A glutamate, charged amid the mostly greasy side chains of a helical patch, marks our site on acylphosphatase from Betaproteobacteria. The binder is a nanobody, numbered sequentially along its chain.

Target sequence: MPELHVIVSGRVQGVGFRDATQDMGQQLGLAGWVRNRSDGTVQVYARGEAPMLGELRAWLASGPPLARVDGVLDLPVSGNERSISPSQSFARLPTL

Starting nanobody: QVQLVESGGGSVQPGGSLRLSCVVSGYTFPIRLMGWFRQVPGKGLEWVSGIEPGTGVTYYADSVKGRFTISQDNAKNTVYLQMNSLKPEDTAMYYCAALVFDSVANKYYRYWGKGTQVTVSS

Predicted structure:
């Protein structure tokens, strides 16, 4: 199954980013999660059909209205990211 | 209001071919994706294939790669699914779907046709 794992940088915390990402993931039928990082970034993992992951990636480049996204950086996918995620839901995780 | 109208379903022998068509109309915001889903009675909806109207990029589920080809005619707002080398397991109701992003509401909307039946049997 195709997967997406990224770090989103910019003014992306405190602007409703996690809630909006969860909403987009659910609307696109993706499973995964989103969390804030202590370095000010937002981390996103998703899995599902490739065209829906492409839509999520495109949306993350802008984010919700108050966000300013400076970058979306791909990360490797390991078993750890998969094991956190429930198979049929998109979760918000605690800050790490 | 967004409408999708499928056509081209029918019955064929294993190894046969069919071409499905889907005409879309009534949309206000740009369509991000067009595609096909299928459903066997008693099973969930399975994604089959998709196309990005703006770029022409195509996508296929593993179960249909090499046998099915999705294409578009932008002048006619029509998407096609050419289905070759059909197998009994391809028997399903096929639904056209369109994904629209409403940038004002910041929401994705998915619209569905009523479906067209494909039956592959001896």
């Amino acid at each position: 199954m195709p997967e997406l794992h990224v770090i989103v940088s910019g003014r992306v915390q405190g602007v409703g980013f996690r809630d909006a990402t969860q909403d987009m993931g659910q609307q696109l039928g993706l499973a995964g999660w989103v969390r804030n990082r202590s370095d000010g970034t937002v981390q996103v993992y998703a899995r599902g059909e490739a065209p829906m992951l492409g839509e999520l990636r495109a949306w993350l480049a802008s984010g919700p209205p108050l966000a300013r996204v400076d970058g979306v950086l791909d990360l490797p996918v390991s078993g750890n990211e998969r094991s956190i995620s429930p198979s049929q839901s998109f979760a918000r995780l605690p800050t790490l | 209001q967004v409408q999708l109208v499928e056509s081209g379903g029918g019955s064929v022998q294993p190894g046969g071919s069919l071409r499905l068509s889907c005409v879309v109309s009534g949309y206000t915001f740009p369509i991000r994706l067009m595609g096909w889903f299928r459903q066997v009675p008693g099973k969930g909806l399975e994604w089959v294939s998709g196309i990005e109207p703006g770029t022409g990029v195509t996508y296929y589920a593993d179960s249909v790669k090499g046998r099915f080809t999705i294409s578009q005619d932008n002048a006619k707002n029509t998407v096609y699914l050419q289905m070759n080398s059909l197998k009994p397991e391809d028997t399903a109701m096929y639904y056209c779907a369109a994904l629209v992003f409403d940038s004002v509401a910041n929401k994705y909307y998915r619209y569905w046709g009523k479906g067209t039946q494909v039956t592959v049997s001896s």

Every structure and binding verdict here comes from prediction rather than measurement.

That glutamate, target Glu55, starts out salt-bridged to binder Arg32 and hydrogen-bonded to binder Tyr108. Each variant is made from the parent, the best design so far, which changes only when a variant beats it.

Problem: Suppose someone swaps in T58I, N106R and Y108F. Is that an upgrade for binding?

Solution: No, a predicted downgrade. In the parent's CDR3, Asn106 hydrogen-bonds to target Trp59, and Tyr108 lies against target Met24, Leu28 and Glu55. The variant has no reliable placement, so the blame cannot be divided.

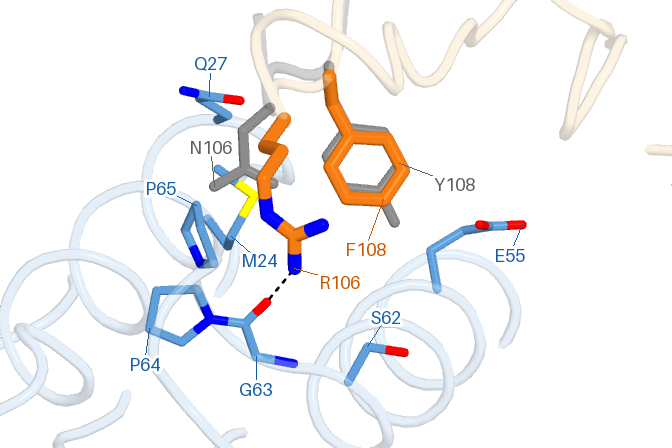
Y108F and N106R near target Met24, Gln27 and Glu55, with old side chains gray, new ones orange and target residues blue. Dashes in these pictures mark polar contacts in a single prediction; the discussion ignores those that don't recur across predictions.

Problem: Would trading the parent for the Y59H, L99Y, N106E variant improve our hit?

Solution: No, a computed setback. Binder Tyr59 normally covers target Ala50 and Pro51, while binder Leu99 touches target Leu28 and Glu55. Extra bulk or charge may disturb this fit, but no dependable complex emerges.

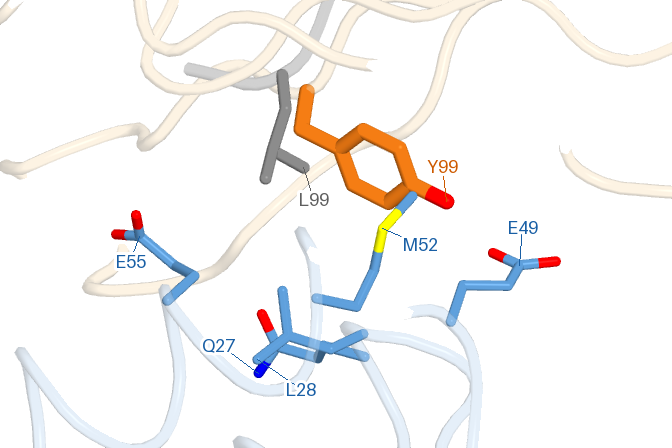
L99Y beside target Leu28, Met52 and Glu55.

Problem: Should we expect L33M, F101L and N106Y to leave binding intact, or change it?

Solution: Expect a change for the worse. The parent's Leu33 rests on target Pro51, Met52 and Glu55, and its Phe101 and Asn106 both meet target Trp59. With all three altered, the docking becomes uncertain.

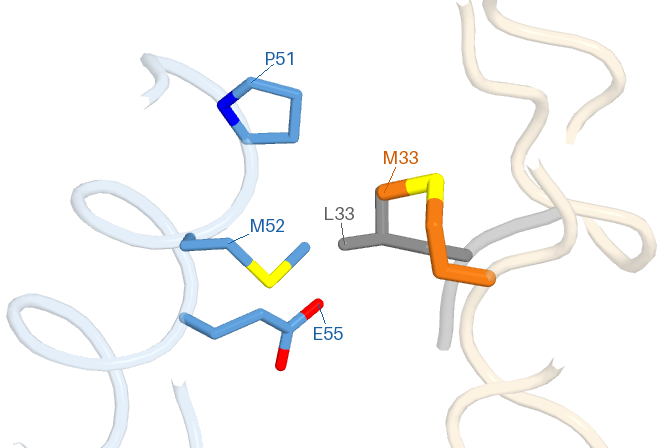
L33M beside target Pro51, Met52 and Glu55.

Problem: Is the R32I, L33I, Y59K variant a gain or a loss for binding?

Solution: Seemingly a loss, as modelled, with no convincing bound arrangement. Isoleucine cannot reproduce the salt bridge from CDR1 Arg32 to target Glu55, though the other substitutions may also hurt.

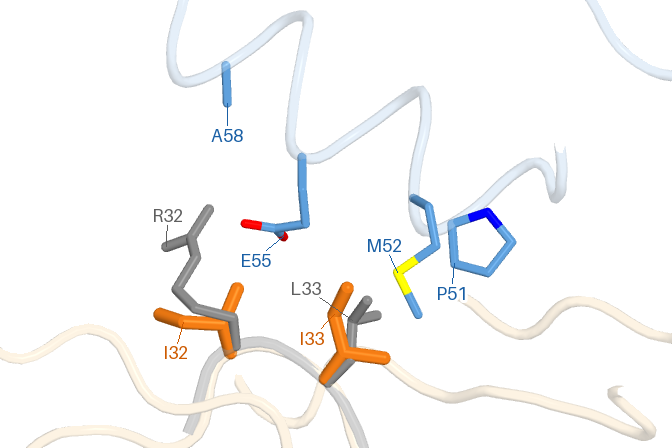
L33I and R32I laid onto the parent's pose, near target Pro51, Met52 and Glu55.

Problem: Suppose N106R goes in alone. Is that an upgrade?

Solution: No, a predicted downgrade. The asparagine that bonds to target Trp59 gives way to a longer, charged side chain, and in this parent the result is an unsettled complex.

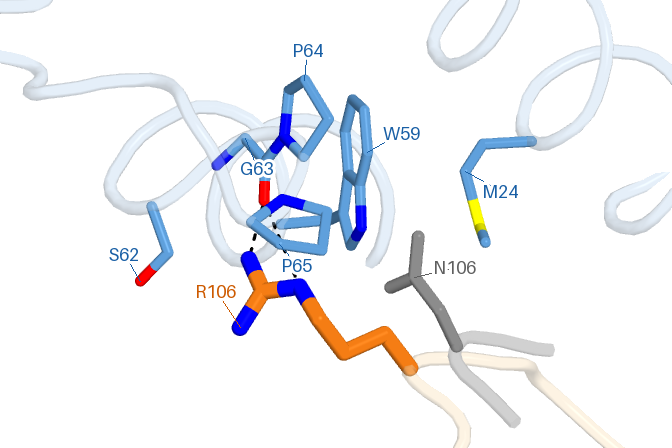
N106R near target Met24 and Trp59.

Problem: Would the L33P, Y59P, Y108W variant improve on the parent?

Solution: No, a modelled setback, without a trustworthy pose. Prolines may distort the binder's backbone where it meets target Pro51, and tryptophan may crowd target Met24 and Leu28.

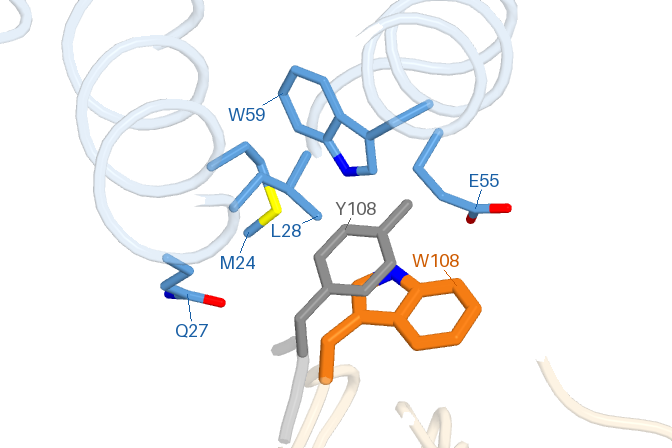
Y108W laid onto the parent's pose, among target Met24, Leu28 and Glu55.

Problem: Should T58I leave binding intact, or change it?

Solution: It leaves predicted binding intact, and the parent stays. Neither side chain at this CDR2 position steadily touches the target. The model does place binder Glu52 close to target Glu55, a pairing of like charges.

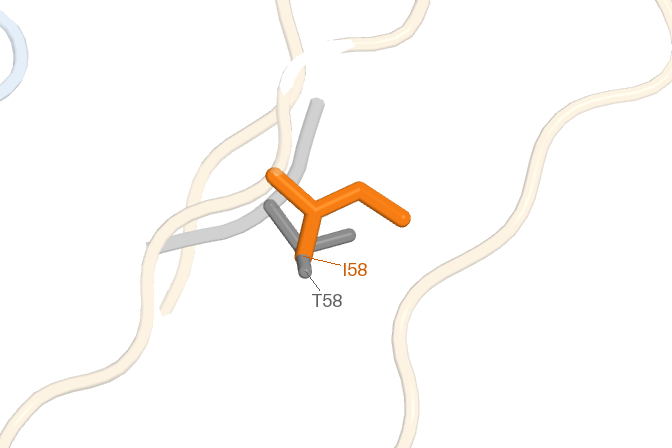
T58I, with no target residue close enough to draw.

Problem: In your view, is M34R a gain or a loss?

Solution: Seemingly neither, a computed wash, so it is not kept. This CDR1 position makes no lasting target contact as either methionine or arginine.

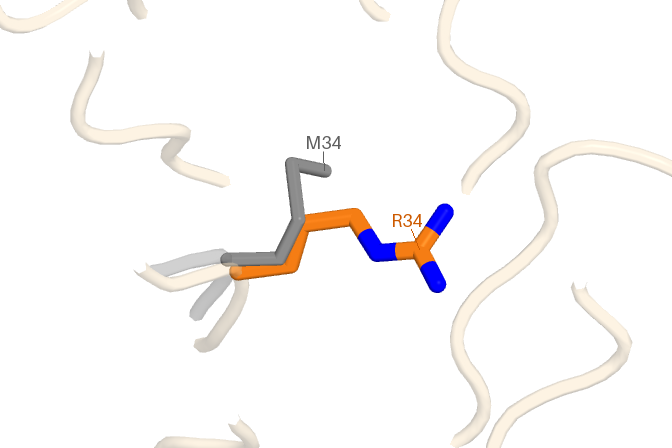
M34R, with no target residue in drawing range.

Problem: Suppose we swap in Y59V. Does that upgrade binding?

Solution: No, the prediction is a downgrade, and the docking is unreliable. Valine probably lacks the reach and flat surface with which the CDR2 tyrosine covers target Ala50 and Pro51.

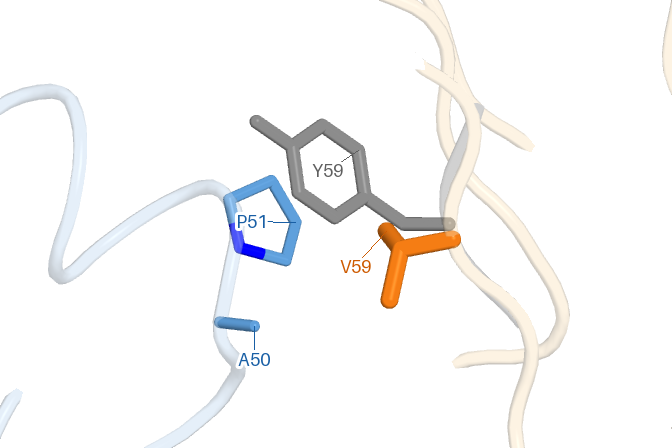
Y59V laid onto the parent's pose, beside target Ala50 and Pro51.

Problem: Would switching to the N106R, Y108F variant improve our hit?

Solution: No, a predicted setback. The pair removes the asparagine bonded to target Trp59 and the tyrosine hydroxyl available to target Glu55, and no credible pose shows anything gained in return.

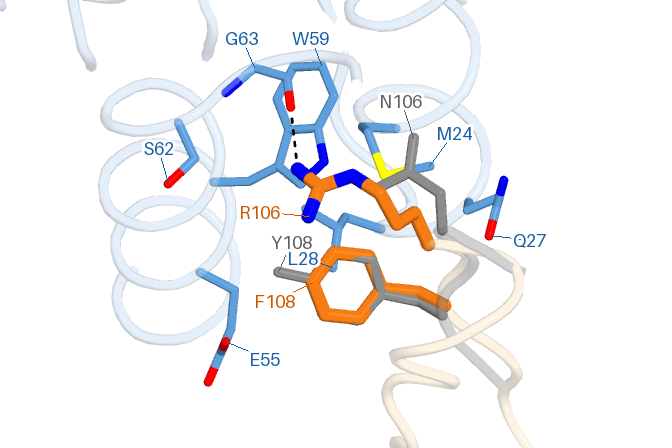
Y108F and N106R near target Met24, Glu55 and Trp59.

Problem: Should we expect E52T, N106R and Y108F to preserve binding, or change it?

Solution: Expect a change for the better, making this the parent. Binder Phe108 loses the hydrogen bonds to target Glu55 but nestles against target Met24, Gln27 and Leu28. Both it and binder Arg106 make backbone hydrogen bonds to Gln27. Binder Leu99 trades target Glu55 for Met52, and binder Phe101 gains target Met24, while binder Leu33 and Trp47 release target Met52 and Glu49, respectively.

Only E52T separates this from the previous variant, so it tips the balance, although neither residue there holds a steady contact. A plausible reason is relief of repulsion between binder Glu52 and target Glu55.

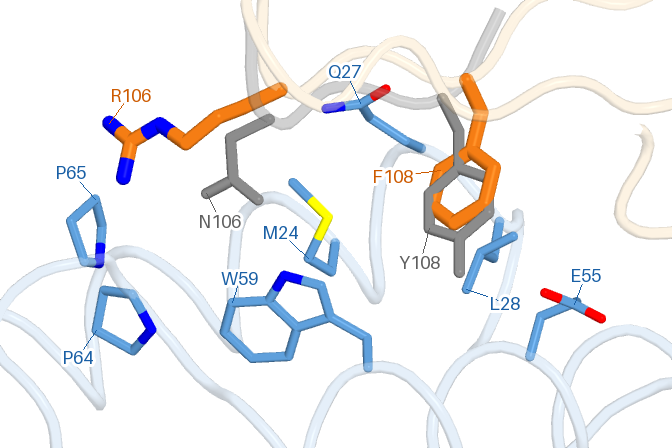
Y108F and N106R among target Met24, Gln27, Leu28 and Trp59.

Problem: Would you call V104S a gain or a loss?

Solution: A predicted gain, and it is carried forward. Position 104 has no steady contact before or after, but binder Arg106 now lies along target Ala20 and Met24 and forms a salt bridge with target Asp23. The smaller, polar serine may let CDR3 settle differently.

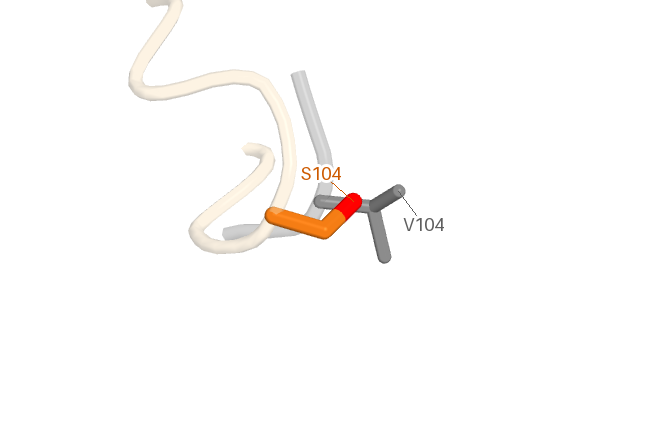
V104S, with no target residue near enough to show.

Problem: Suppose someone reverts two positions with R106N and F108Y. Is that an upgrade?

Solution: No, a computed downgrade. Binder Tyr108 recovers a hydrogen bond to target Glu55, but binder Asn106 lacks arginine's bridge to target Asp23 and its packing on Ala20 and Trp59. The losses apparently outweigh the recovery.

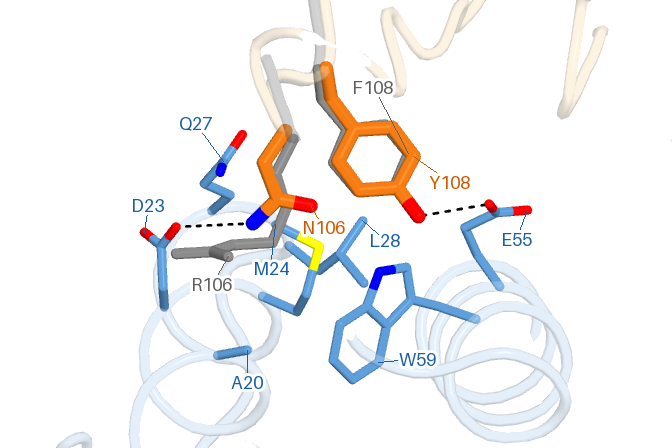
F108Y and R106N near target Ala20, Asp23, Glu55 and Trp59.

Problem: Would replacing the parent with the M34R, V100L variant improve our hit?

Solution: Yes, a predicted improvement, and both substitutions are kept. Neither position steadily touches the target, so contacts do not explain it. M34R was neutral in an earlier parent, but that does not establish V100L as the cause here.

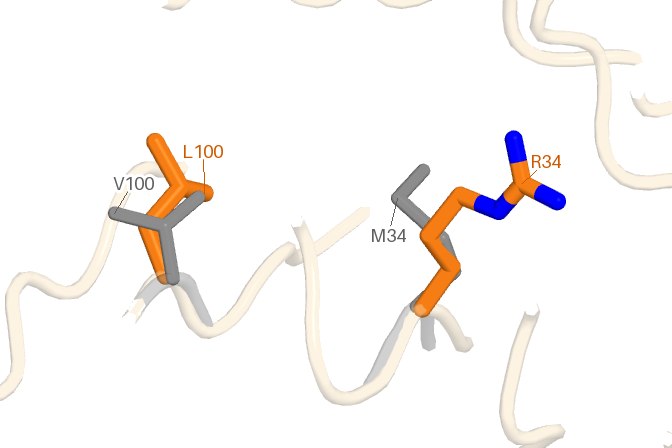
M34R and V100L, with no target residue close enough to draw.

Problem: Should L33K leave binding intact, or change it?

Solution: Predicted binding changes greatly for the worse, and the complex loses its definition. Binder Leu33 sits against target Pro51, whose nonpolar ring probably offers nothing to compensate for burying lysine's charge.

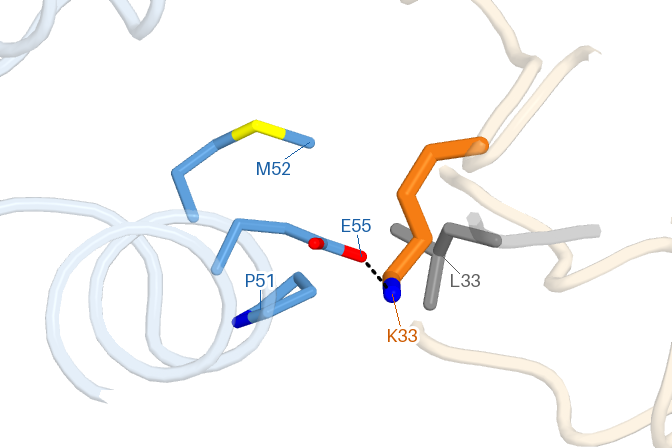
L33K near target Pro51, Met52 and Glu55.

Problem: In the current parent, is R106N with F108Y a gain or a loss?

Solution: Again a modelled loss. Binder Asn106 hydrogen-bonds to target Trp59 and binder Tyr108 to target Glu55, as they did at the start. Even together, these seem a poor exchange for arginine's salt bridge and broad packing.

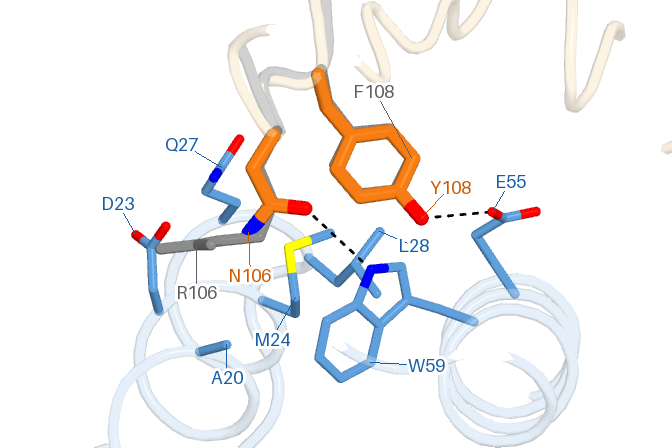
F108Y and R106N beside target Asp23, Met24, Glu55 and Trp59.

Problem: Suppose we introduce Y59H and R106N. Is that an upgrade?

Solution: No, a large predicted downgrade. Binder His59 still touches target Ala50 and Pro51, and binder Leu33 even regains target Met52 and Glu55, but the bridge to target Asp23 is gone. Losing arginine probably matters, and histidine's smaller ring may add to the cost, though neither is tested alone here.

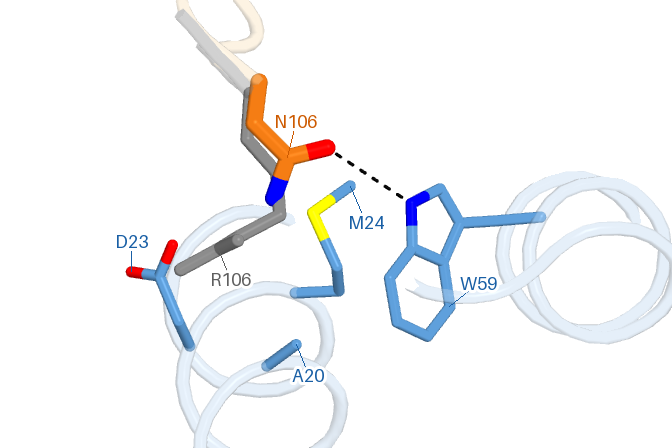
R106N near target Ala20, Asp23, Met24 and Trp59.

Problem: Would the Y59I, L99V variant improve on the parent?

Solution: No, a severe computed setback, with no reliable docking. Isoleucine replaces the ring over target Ala50 and Pro51, while valine shortens the side chain reaching target Met52. Both are hydrophobic, which suggests that shape and reach matter too.

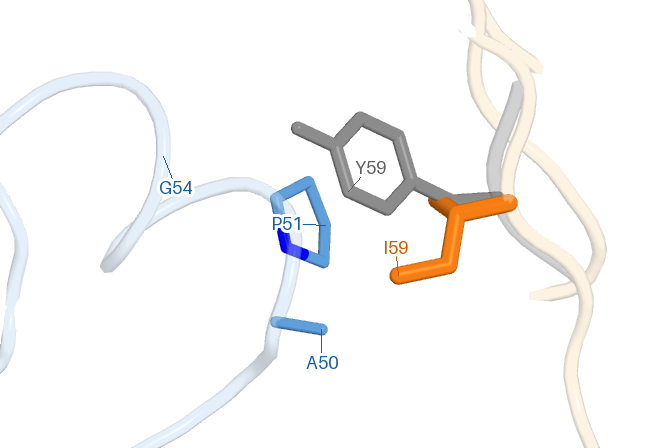
Y59I laid onto the parent's pose, near target Ala50, Pro51 and Gly54.

The best design carries M34R, E52T, V100L, V104S, N106R and Y108F. It is predicted to bind far better than the start, through a confidently modelled interface.

Final sequence: QVQLVESGGGSVQPGGSLRLSCVVSGYTFPIRLRGWFRQVPGKGLEWVSGITPGTGVTYYADSVKGRFTISQDNAKNTVYLQMNSLKPEDTAMYYCAALLFDSSARKFYRYWGKGTQVTVSS

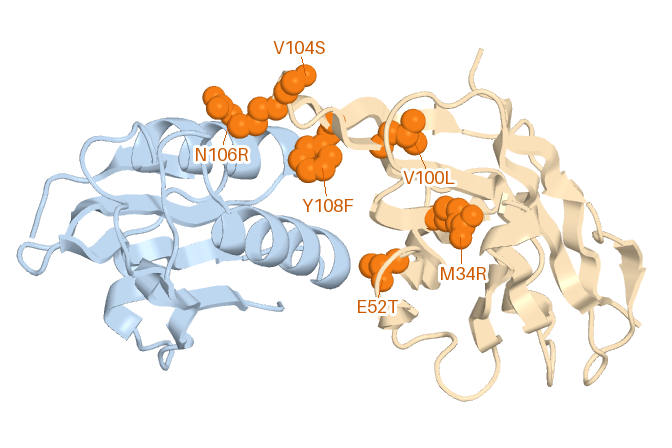
The final complex, with the target pale blue, the binder pale orange and side chains that differ from the start as orange spheres.

The predictions favor a binder that covers the target's nonpolar patch and meets its acids with arginines: Arg32 for target Glu55, and Arg106 for target Asp23, with its long stem against Ala20, Met24 and Trp59. They favor aromatic rings in CDR3, with Phe101 on target Met24 and Trp59, and Phe108 on target Met24, Gln27 and Leu28, backed by backbone hydrogen bonds to Gln27. Binder Leu33, Trp47 and Tyr59 gather around target Pro51, and binder Leu99 reaches target Met52.

Context counts as well, since the Arg106 and Phe108 pair is favored only once binder Glu52 becomes threonine, and the Asp23 bridge appears with binder Ser104. The predictions argue against an acid at binder position 52, lysine at 33, non-aromatic replacements at 59, and giving up Arg106 once its salt bridge has formed.